Researcher: The target is a PRD domain-containing protein from Enterococcus, possibly just one domain of it. The site is mostly helical, with a few loop residues, and the binder is a nanobody.

Target sequence: MHLTLMMTKIIQDVIGIIESELAITFKKDSFNYSRFITHLRHLIQRQVRDQQIFSDNSELYSTVRLQYPKVAACVDKIDAYFEKEYHWKYSDEEKLYLIMHINRVCAEN

Starting nanobody: QVQLVESGGGLVRTGGSLRLSCAASGSIDGILIFKWYRQAPGLQREWIATILGPNLPRYASSVEGRFTGSRENEETVYLYLNNLEPEDTAVYYCEVIDLFDYPRYWGQGTQVTVSS

Predicted structure:
């Protein structure tokens, strides 16, 4: 599958998971949505290129899960989707990235 | 790129208080996570606080109960230093992590001096 087509499908699937799990509907013509899509693209692209971020900030991930438990549960389902469909394994730092950006876009919606 | 400016340091007597601030500006690509560090003369830089959001700061055990972090907005955080002791004398640094590609930015620091 061409990377552009794969990226489009993955983004559509992830957005569907978020909308379903958090019971929201994105305004897909908004600047906040476009900014979120840019960040989601960066996360996926890092995985495709085997350039995942690893750091010693694991305590931040644990803290963020406690602060945003509904978003963390949503990210767990996205992680399971990535593992099932693409055999991708995301680091705690990349899951932190998802939690923070999903929380931001949902708060601005 | 992100620029950081720490401020609020100064000279204070034992038992006194100060409020430090860290203000970020410039080209912010993602979400900023703020950390506070300090470095006393002759010692290694020590992590003291992380500000993730308005209601969830984390502290090193050495300062917990005396220092309080808060976040004013996405670009500005404060660190309230209470019941200061001479051993709190240090240059206090702010670090910011931009959750886009995780670049780290540091300020130049602000001097806190606690006299007897």
């Amino acid at each position: 599958m061409h990377l552009t087509l794969m990226m489009t499908k993955i983004i559509q699937d992830v957005i569907g998971i978020i909308e379903s799990e958090l019971a929201i509907t994105f305004k897909k013509d908004s600047f906040n949505y476009s900014r979120f899509i840019t960040h989601l693209r960066h996360l996926i692209q890092r995985q495709v290129r085997d350039q995942q971020i690893f750091s010693d900030n694991s305590e931040l991930y644990s803290t963020v899960r406690l602060q945003y438990p509904k978003v963390a549960a949503c990210v767990d389902k996205i992680d399971a989707y990535f593992e099932k469909e693409y055999h991708w394994k995301y680091s705690d730092e990349e899951k932190l990235y998802l939690i923070m950006h999903i929380n931001r876009v949902c708060a601005e919606n | 790129q992100v620029q950081l400016v720490e401020s609020g340091g100064g000279l204070v007597r034992t038992g006194g208080s100060l409020r430090l601030s860290c203000a970020a500006s410039g080209s912010i690509d993602g979400i900023l996570i703020f950390k506070w560090y300090r470095q006393a003369p002759g010692l290694q830089r020590e992590w003291i606080a992380t500000i993730l959001g308005p209601n969830l700061p984390r502290y090193a055990s050495s300062v917990e109960g005396r220092f309080t972090g808060s976040r004013e907005n996405e670009e500005t955080v404060y660190l309230y230093l209470n019941n200061l002791e001479p051993e709190d004398t240090a240059v206090y640094y702010c670090e910011v992590i931009d959750l886009f590609d995780y670049p780290r930015y540091w300020g130049q620091g602000t001097q806190v001096t606690v006299s007897s």

Modeller: All structures and outcomes here are computed, so they reflect predicted interfaces rather than measured affinities. Numbering runs sequentially along each chain, without an antibody scheme.

Researcher: The starting design has no reliable pose to read contacts from. Would L56S, in CDR2, make predicted binding weaker or stronger?

Modeller: Probably neither; they are roughly equal. The mutant also lacks a settled pose, and the starting design remains the current lead.

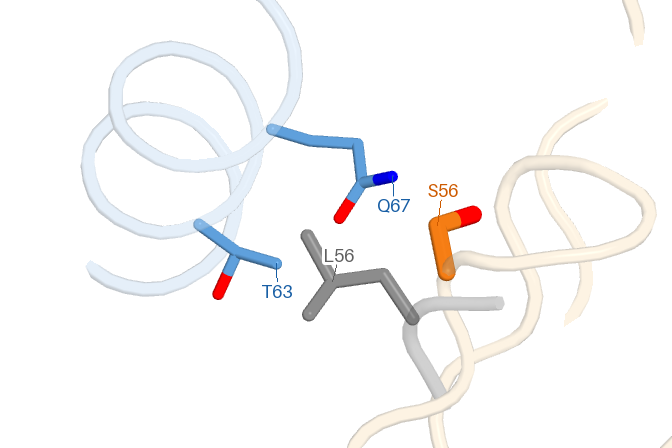
L56S near target T63 and Q67, with the old side chain gray, the new one orange and target residues blue. The close-ups each come from a single predicted structure, whose polar contacts are dashed; some don't hold up in repeat predictions, and the text doesn't count them.

Researcher: Predict the consequence of P57I, next along CDR2, for target engagement.

Modeller: Probably no change. Replacing the rigid proline leaves the placement uncertain, so P57 stays.

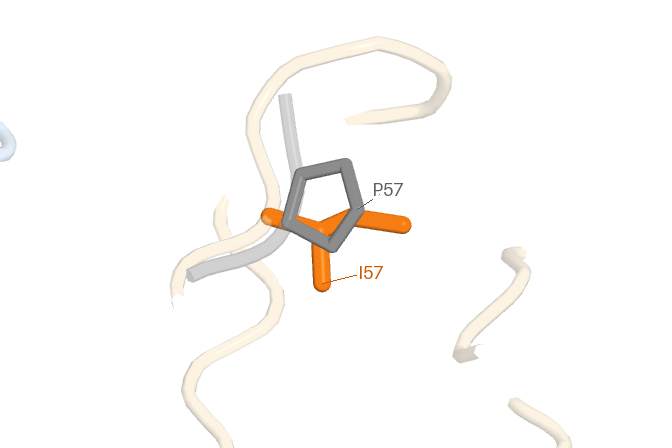
P57I, with the old binder laid onto the new pose and no target residue close enough to draw.

Researcher: Would ordering I31W/K35F, two aromatics in CDR1, give me a better binder?

Modeller: No, a worse one is predicted. Neither design has a dependable pose, so contacts cannot explain why.

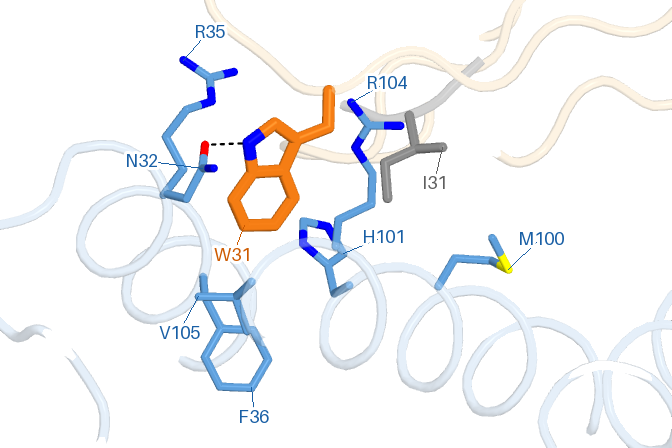
I31W among target N32, R35, F36, M100, H101, R104 and V105.

Researcher: Is it correct to say that Y102A, in CDR3, outperforms the current lead?

Modeller: Correct, it is predicted to bind better, and it becomes the current lead. A defined pose appears, with A102 against target I53 and Y97. The tyrosine may have been too bulky to let CDR3 settle there.

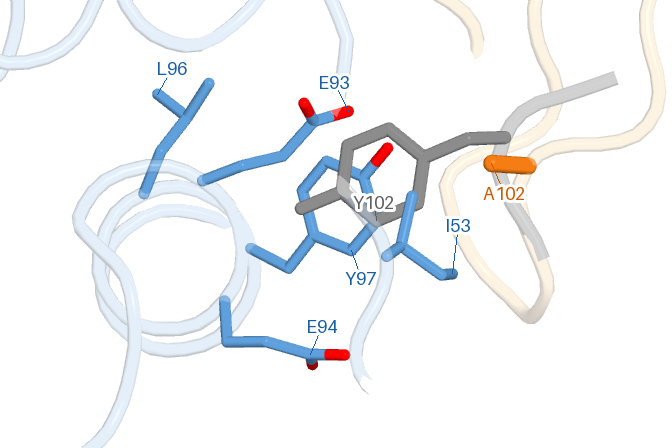
Y102A with target I53, E93, E94, L96 and Y97.

Researcher: In that pose, CDR2's R58 rests on target L60 and hydrogen-bonds to target T63, while CDR3's D101 forms a salt bridge with target R46. Does R58E/D101Y hold on more tightly?

Modeller: Seemingly not; its predicted grip loosens greatly, and the pose becomes uncertain. Reversing one charge and removing the salt bridge could each contribute.

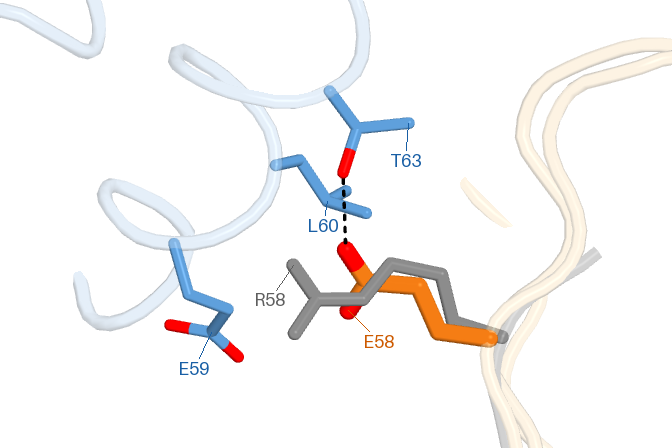
R58E beside target E59, L60 and T63.

Researcher: I28, in CDR1, makes no consistent target contact. Would I28E bind more weakly or more strongly?

Modeller: Far more weakly, most likely, with no reliable pose. Direct contacts don't explain this; perhaps the isoleucine supports the loop's shape.

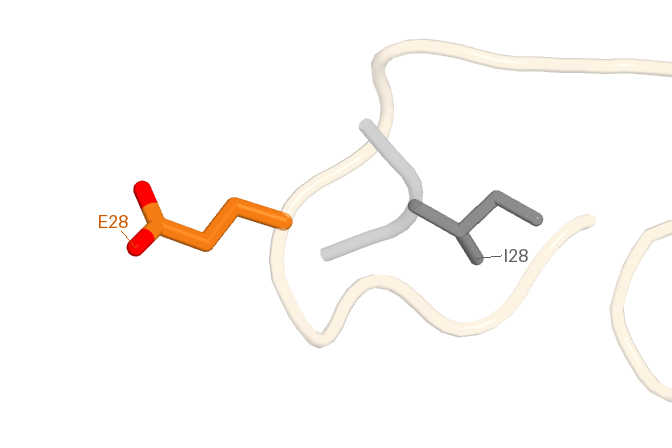
I28E, with no target residue near enough to show.

Researcher: CDR1's I31 lies against target M100, H101 and R104. CDR3's F100 meets target T38, H39 and H42, and its backbone hydrogen-bonds to target R46. Predict the consequence of I31L/F100M.

Modeller: Probably stronger engagement, and both mutations carry forward. Those contacts persist, and L31 adds a backbone hydrogen bond to target H101. Binder framework residue E74 gains a salt bridge with target R35 and no longer sits near the like-charged target E108. Flexible methionine may fit the helix better than a rigid ring, though this pair alone cannot assign credit.

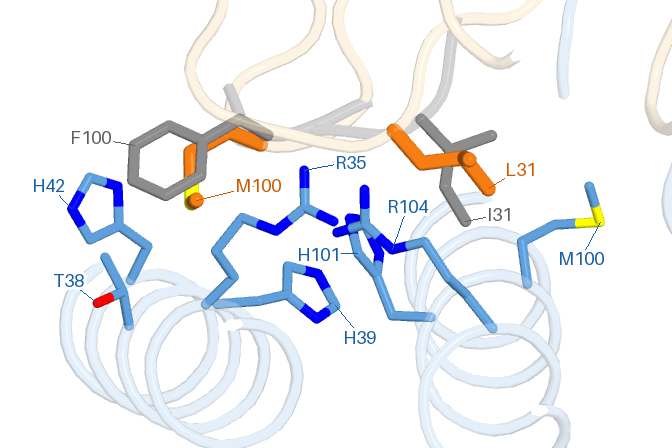
I31L/F100M with target R35, T38, H39, H42, M100, H101 and R104.

Researcher: Binder L31 has those contacts, and binder D101 now touches and hydrogen-bonds to target H42 besides pairing with target R46. Would ordering L31M/D101T give me a better binder?

Modeller: No, a far worse one is expected, without a settled pose. Threonine cannot replace aspartate's charge, a plausible cause, but L31M may also matter.

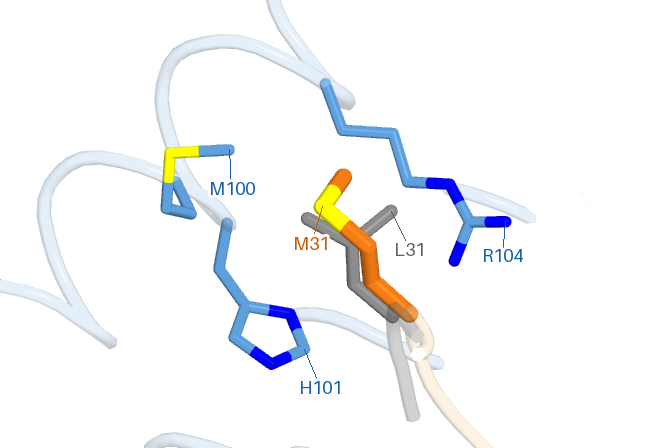
L31M against target M100, H101 and R104.

Researcher: In CDR2, L56 contacts target Q67 and Y68, and R58 leans on target T63. Does L56Y/R58S outperform the current lead?

Modeller: No, it is predicted to underperform. Y56 keeps only target Q67, and S58 makes no lasting contact. The thinner CDR2 packing is probably responsible, through either mutation or both.

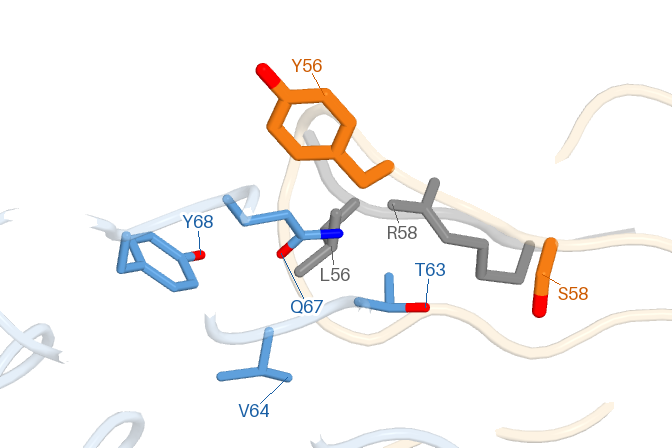
L56Y/R58S with target T63, V64, Q67 and Y68.

Researcher: Binder M100 sits against target T38, H39 and H42, with its backbone bonded to target R46. Does M100D hold on more tightly?

Modeller: Seemingly not; its modelled grip loosens sharply. Aspartate hydrogen-bonds to both histidines and keeps the backbone bond, but stops packing against target T38 and H39. Binder L99 gains a backbone bond to target H101, while binder L31, D101 and R104 lose hydrogen bonds to target H101, H42 and S55, respectively. Burying a charge likely costs more than the new bonds repay.

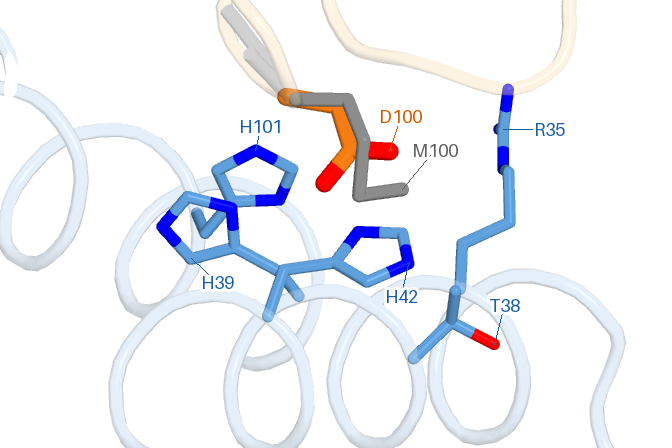
M100D among target R35, T38, H39, H42 and H101.

Researcher: CDR2's L52 rests on target L60. Would L52M bind more weakly or more strongly?

Modeller: More weakly, most likely. Methionine reaches target V64 as well as L60, so the contacts don't explain the loss. Leucine's branched, less mobile shape may suit this hydrophobic patch better.

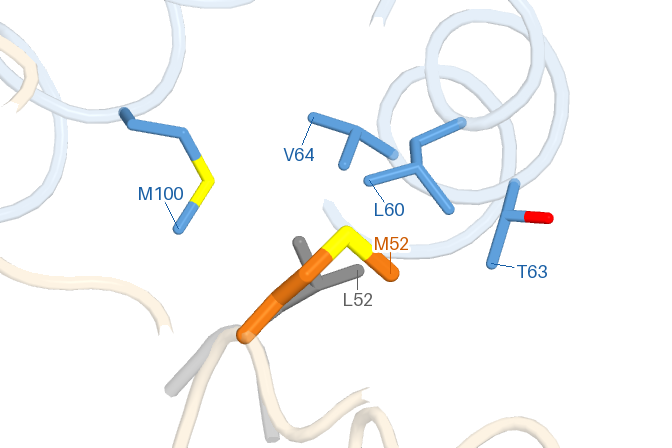
L52M near target L60, T63, V64 and M100.

Researcher: Binder L56 touches target Q67 and Y68. Predict the consequence of L56I.

Modeller: Probably no change in engagement, so L56 stays. Isoleucine keeps both contacts, and binder R58 picks up target L60. A similarly sized aliphatic side chain apparently does the same job.

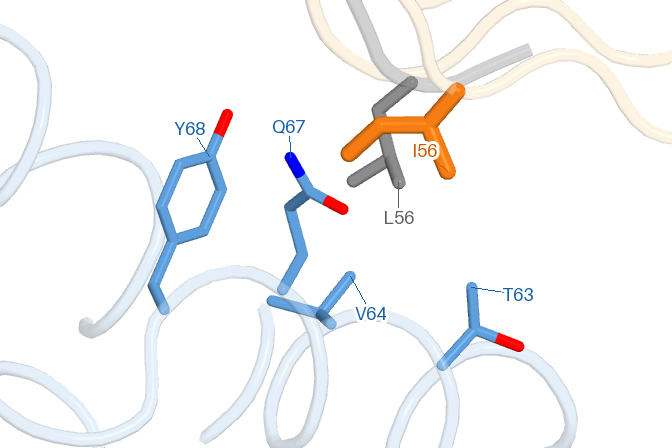
L56I beside target T63, V64, Q67 and Y68.

Researcher: Binder L31 meets target M100, H101 and R104, with a backbone bond to that histidine. Would ordering the reversion L31I give me a better binder?

Modeller: No, an equivalent one is predicted, and L31 stays. Isoleucine makes the same contacts, backbone bond included. This suggests F100M supplied most of the earlier gain from I31L/F100M.

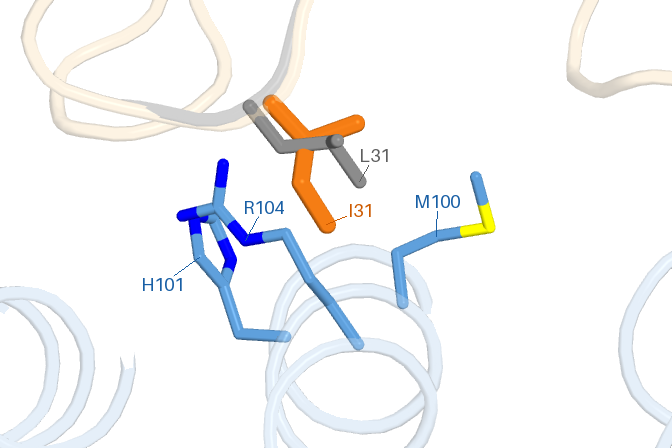
L31I against target M100, H101 and R104.

Researcher: Binder L56 lies on target Q67 and Y68, while CDR3's I97 only grazes target N57. Is it correct that L56E/I97L outperforms the current lead?

Modeller: Incorrect; it falls far behind in the predictions, and its placement becomes unreliable. A charge at a packing position could hurt, as could altered branching at the base of CDR3.

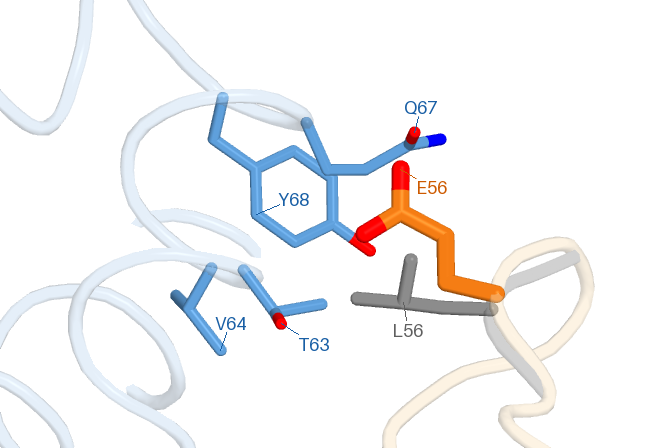
L56E, laid onto the earlier design's pose, with target T63, V64, Q67 and Y68.

Researcher: Back at binder L31, which spans target M100, H101 and R104, does L31T hold on more tightly?

Modeller: Seemingly not; its predicted grip loosens. Threonine retains only the packing and backbone bond with target H101. Binder E74 also loses its salt bridge to target R35 and approaches the like-charged target E108. Position 31 seems to need the nonpolar bulk that leucine and isoleucine share.

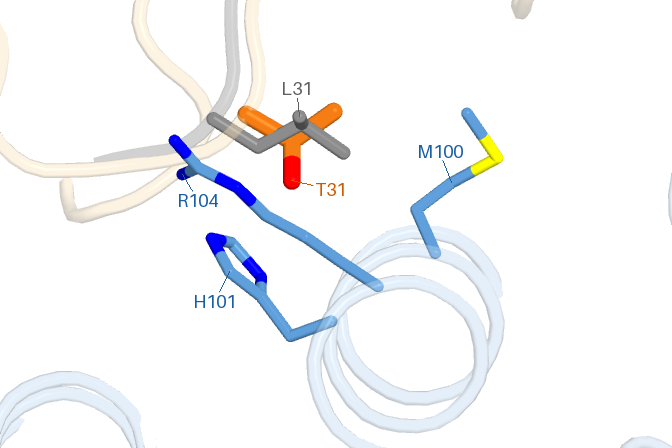
L31T with target M100, H101 and R104.

Researcher: CDR1's I33 just brushes target N57, L60 and M100. Would I33V bind more weakly or more strongly?

Modeller: More weakly, most likely. Valine has no consistent target contact, although binder R58 gains one with target L60. The shorter side chain may leave a gap, so even light contacts can matter.

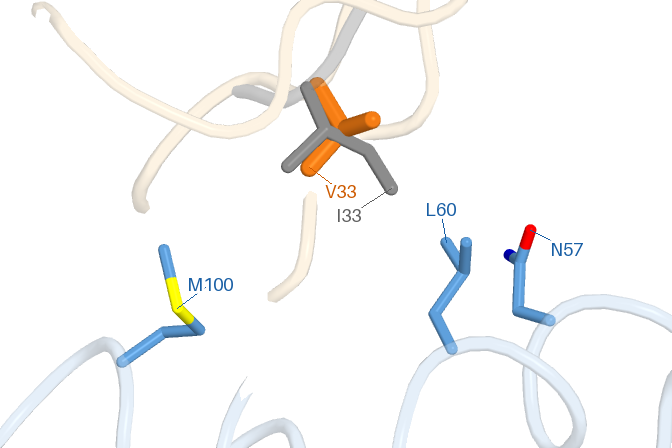
I33V near target N57, L60 and M100.

Researcher: CDR3's L99 presses against target Y97 and M100. Predict the consequence of L99M.

Modeller: Probably stronger engagement, making this mutant the current lead. Methionine keeps both partners. Binder I33 now packs against target Y97 and binder L52 against target V64, while binder A102 leaves target Y97. The unbranched side chain may let neighboring loops settle closer.

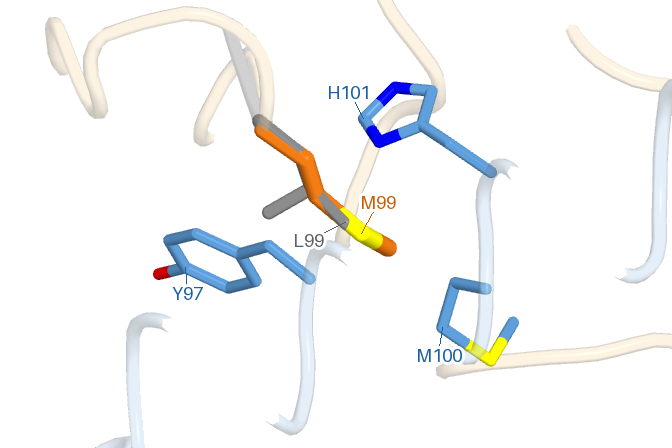
L99M with target Y97, M100 and H101.

Researcher: CDR1's G30 lightly touches target H101 and R104. Would ordering G30S give me a better binder?

Modeller: No, an equivalent one is expected, so G30 stays. Serine grazes only target R104. Binder D29 gains contact with target F31 and a backbone bond to target R104, but binder L31 loses its bond to target H101, and binder E74 its salt bridge with target R104. These changes plausibly cancel.

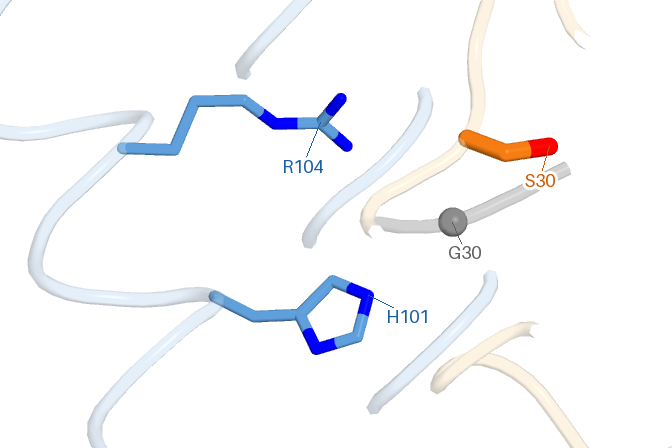
G30S beside target H101 and R104.

Researcher: Binder A102 now touches just target I53. Does A102M outperform the current lead?

Modeller: No, it is predicted to underperform by a wide margin. Methionine contacts target I53 and Y97, and binder M99 reaches target H101. However, binder L52 loses target V64, and binder R104 loses its hydrogen bond to target S55 and salt bridge with target D56. As with the original tyrosine, bulk here probably displaces CDR3.

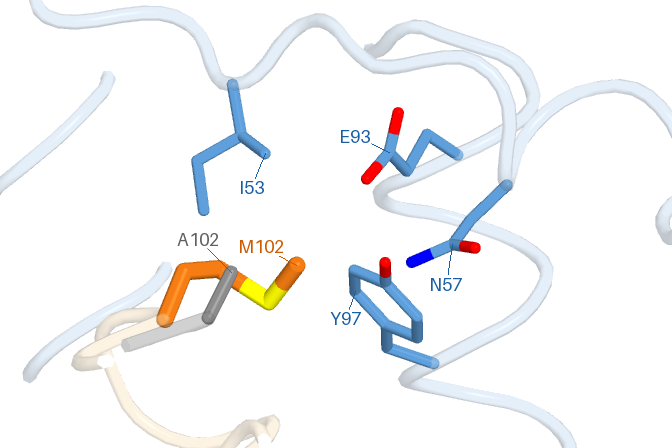
A102M among target I53, N57, E93 and Y97.

Researcher: Which design comes out best overall?

Modeller: The one carrying I31L/L99M/F100M/Y102A. It is predicted to bind far better than the start, with a confidently modelled interface.

Final nanobody: QVQLVESGGGLVRTGGSLRLSCAASGSIDGLLIFKWYRQAPGLQREWIATILGPNLPRYASSVEGRFTGSRENEETVYLYLNNLEPEDTAVYYCEVIDMMDAPRYWGQGTQVTVSS

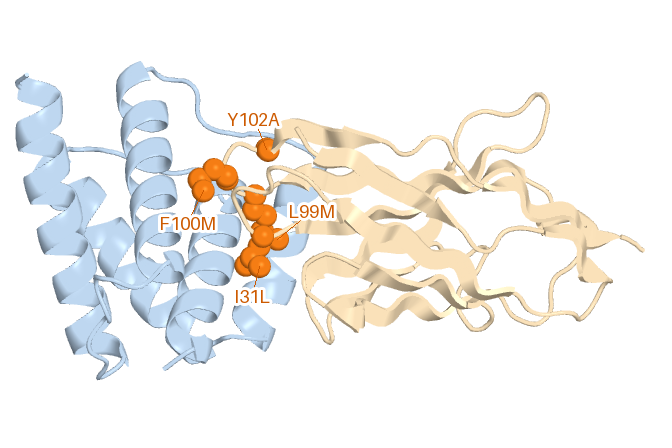
The final complex, with the target pale blue, the binder pale orange and side chains that differ from the start as orange spheres.

Researcher: What does this target want from a binder?

Modeller: In CDR3, the predictions favor methionine at 99 against target Y97 and M100, methionine at 100 against target T38, H39 and H42, and a small alanine at 102 beside target I53. In the other loops they favor branched aliphatic side chains: leucine or isoleucine at 31 and 56, isoleucine at 33 against target Y97, and leucine at 52 on target L60, V64 and M100.

Complementary charges surround that modelled packing. Binder D101 pairs with target R46, binder K35 and R104 with target D56, and binder E74 with target R104, while binder R58 rests on target L60. These look worth keeping, though no mutant isolates any of them.

The predictions disfavor bulk at binder position 102, an acidic residue at 100 or 28, smaller side chains at 31 or 33, and methionine at 52. They also suggest judging a mutation by the whole interface, since added local contacts can come with losses elsewhere.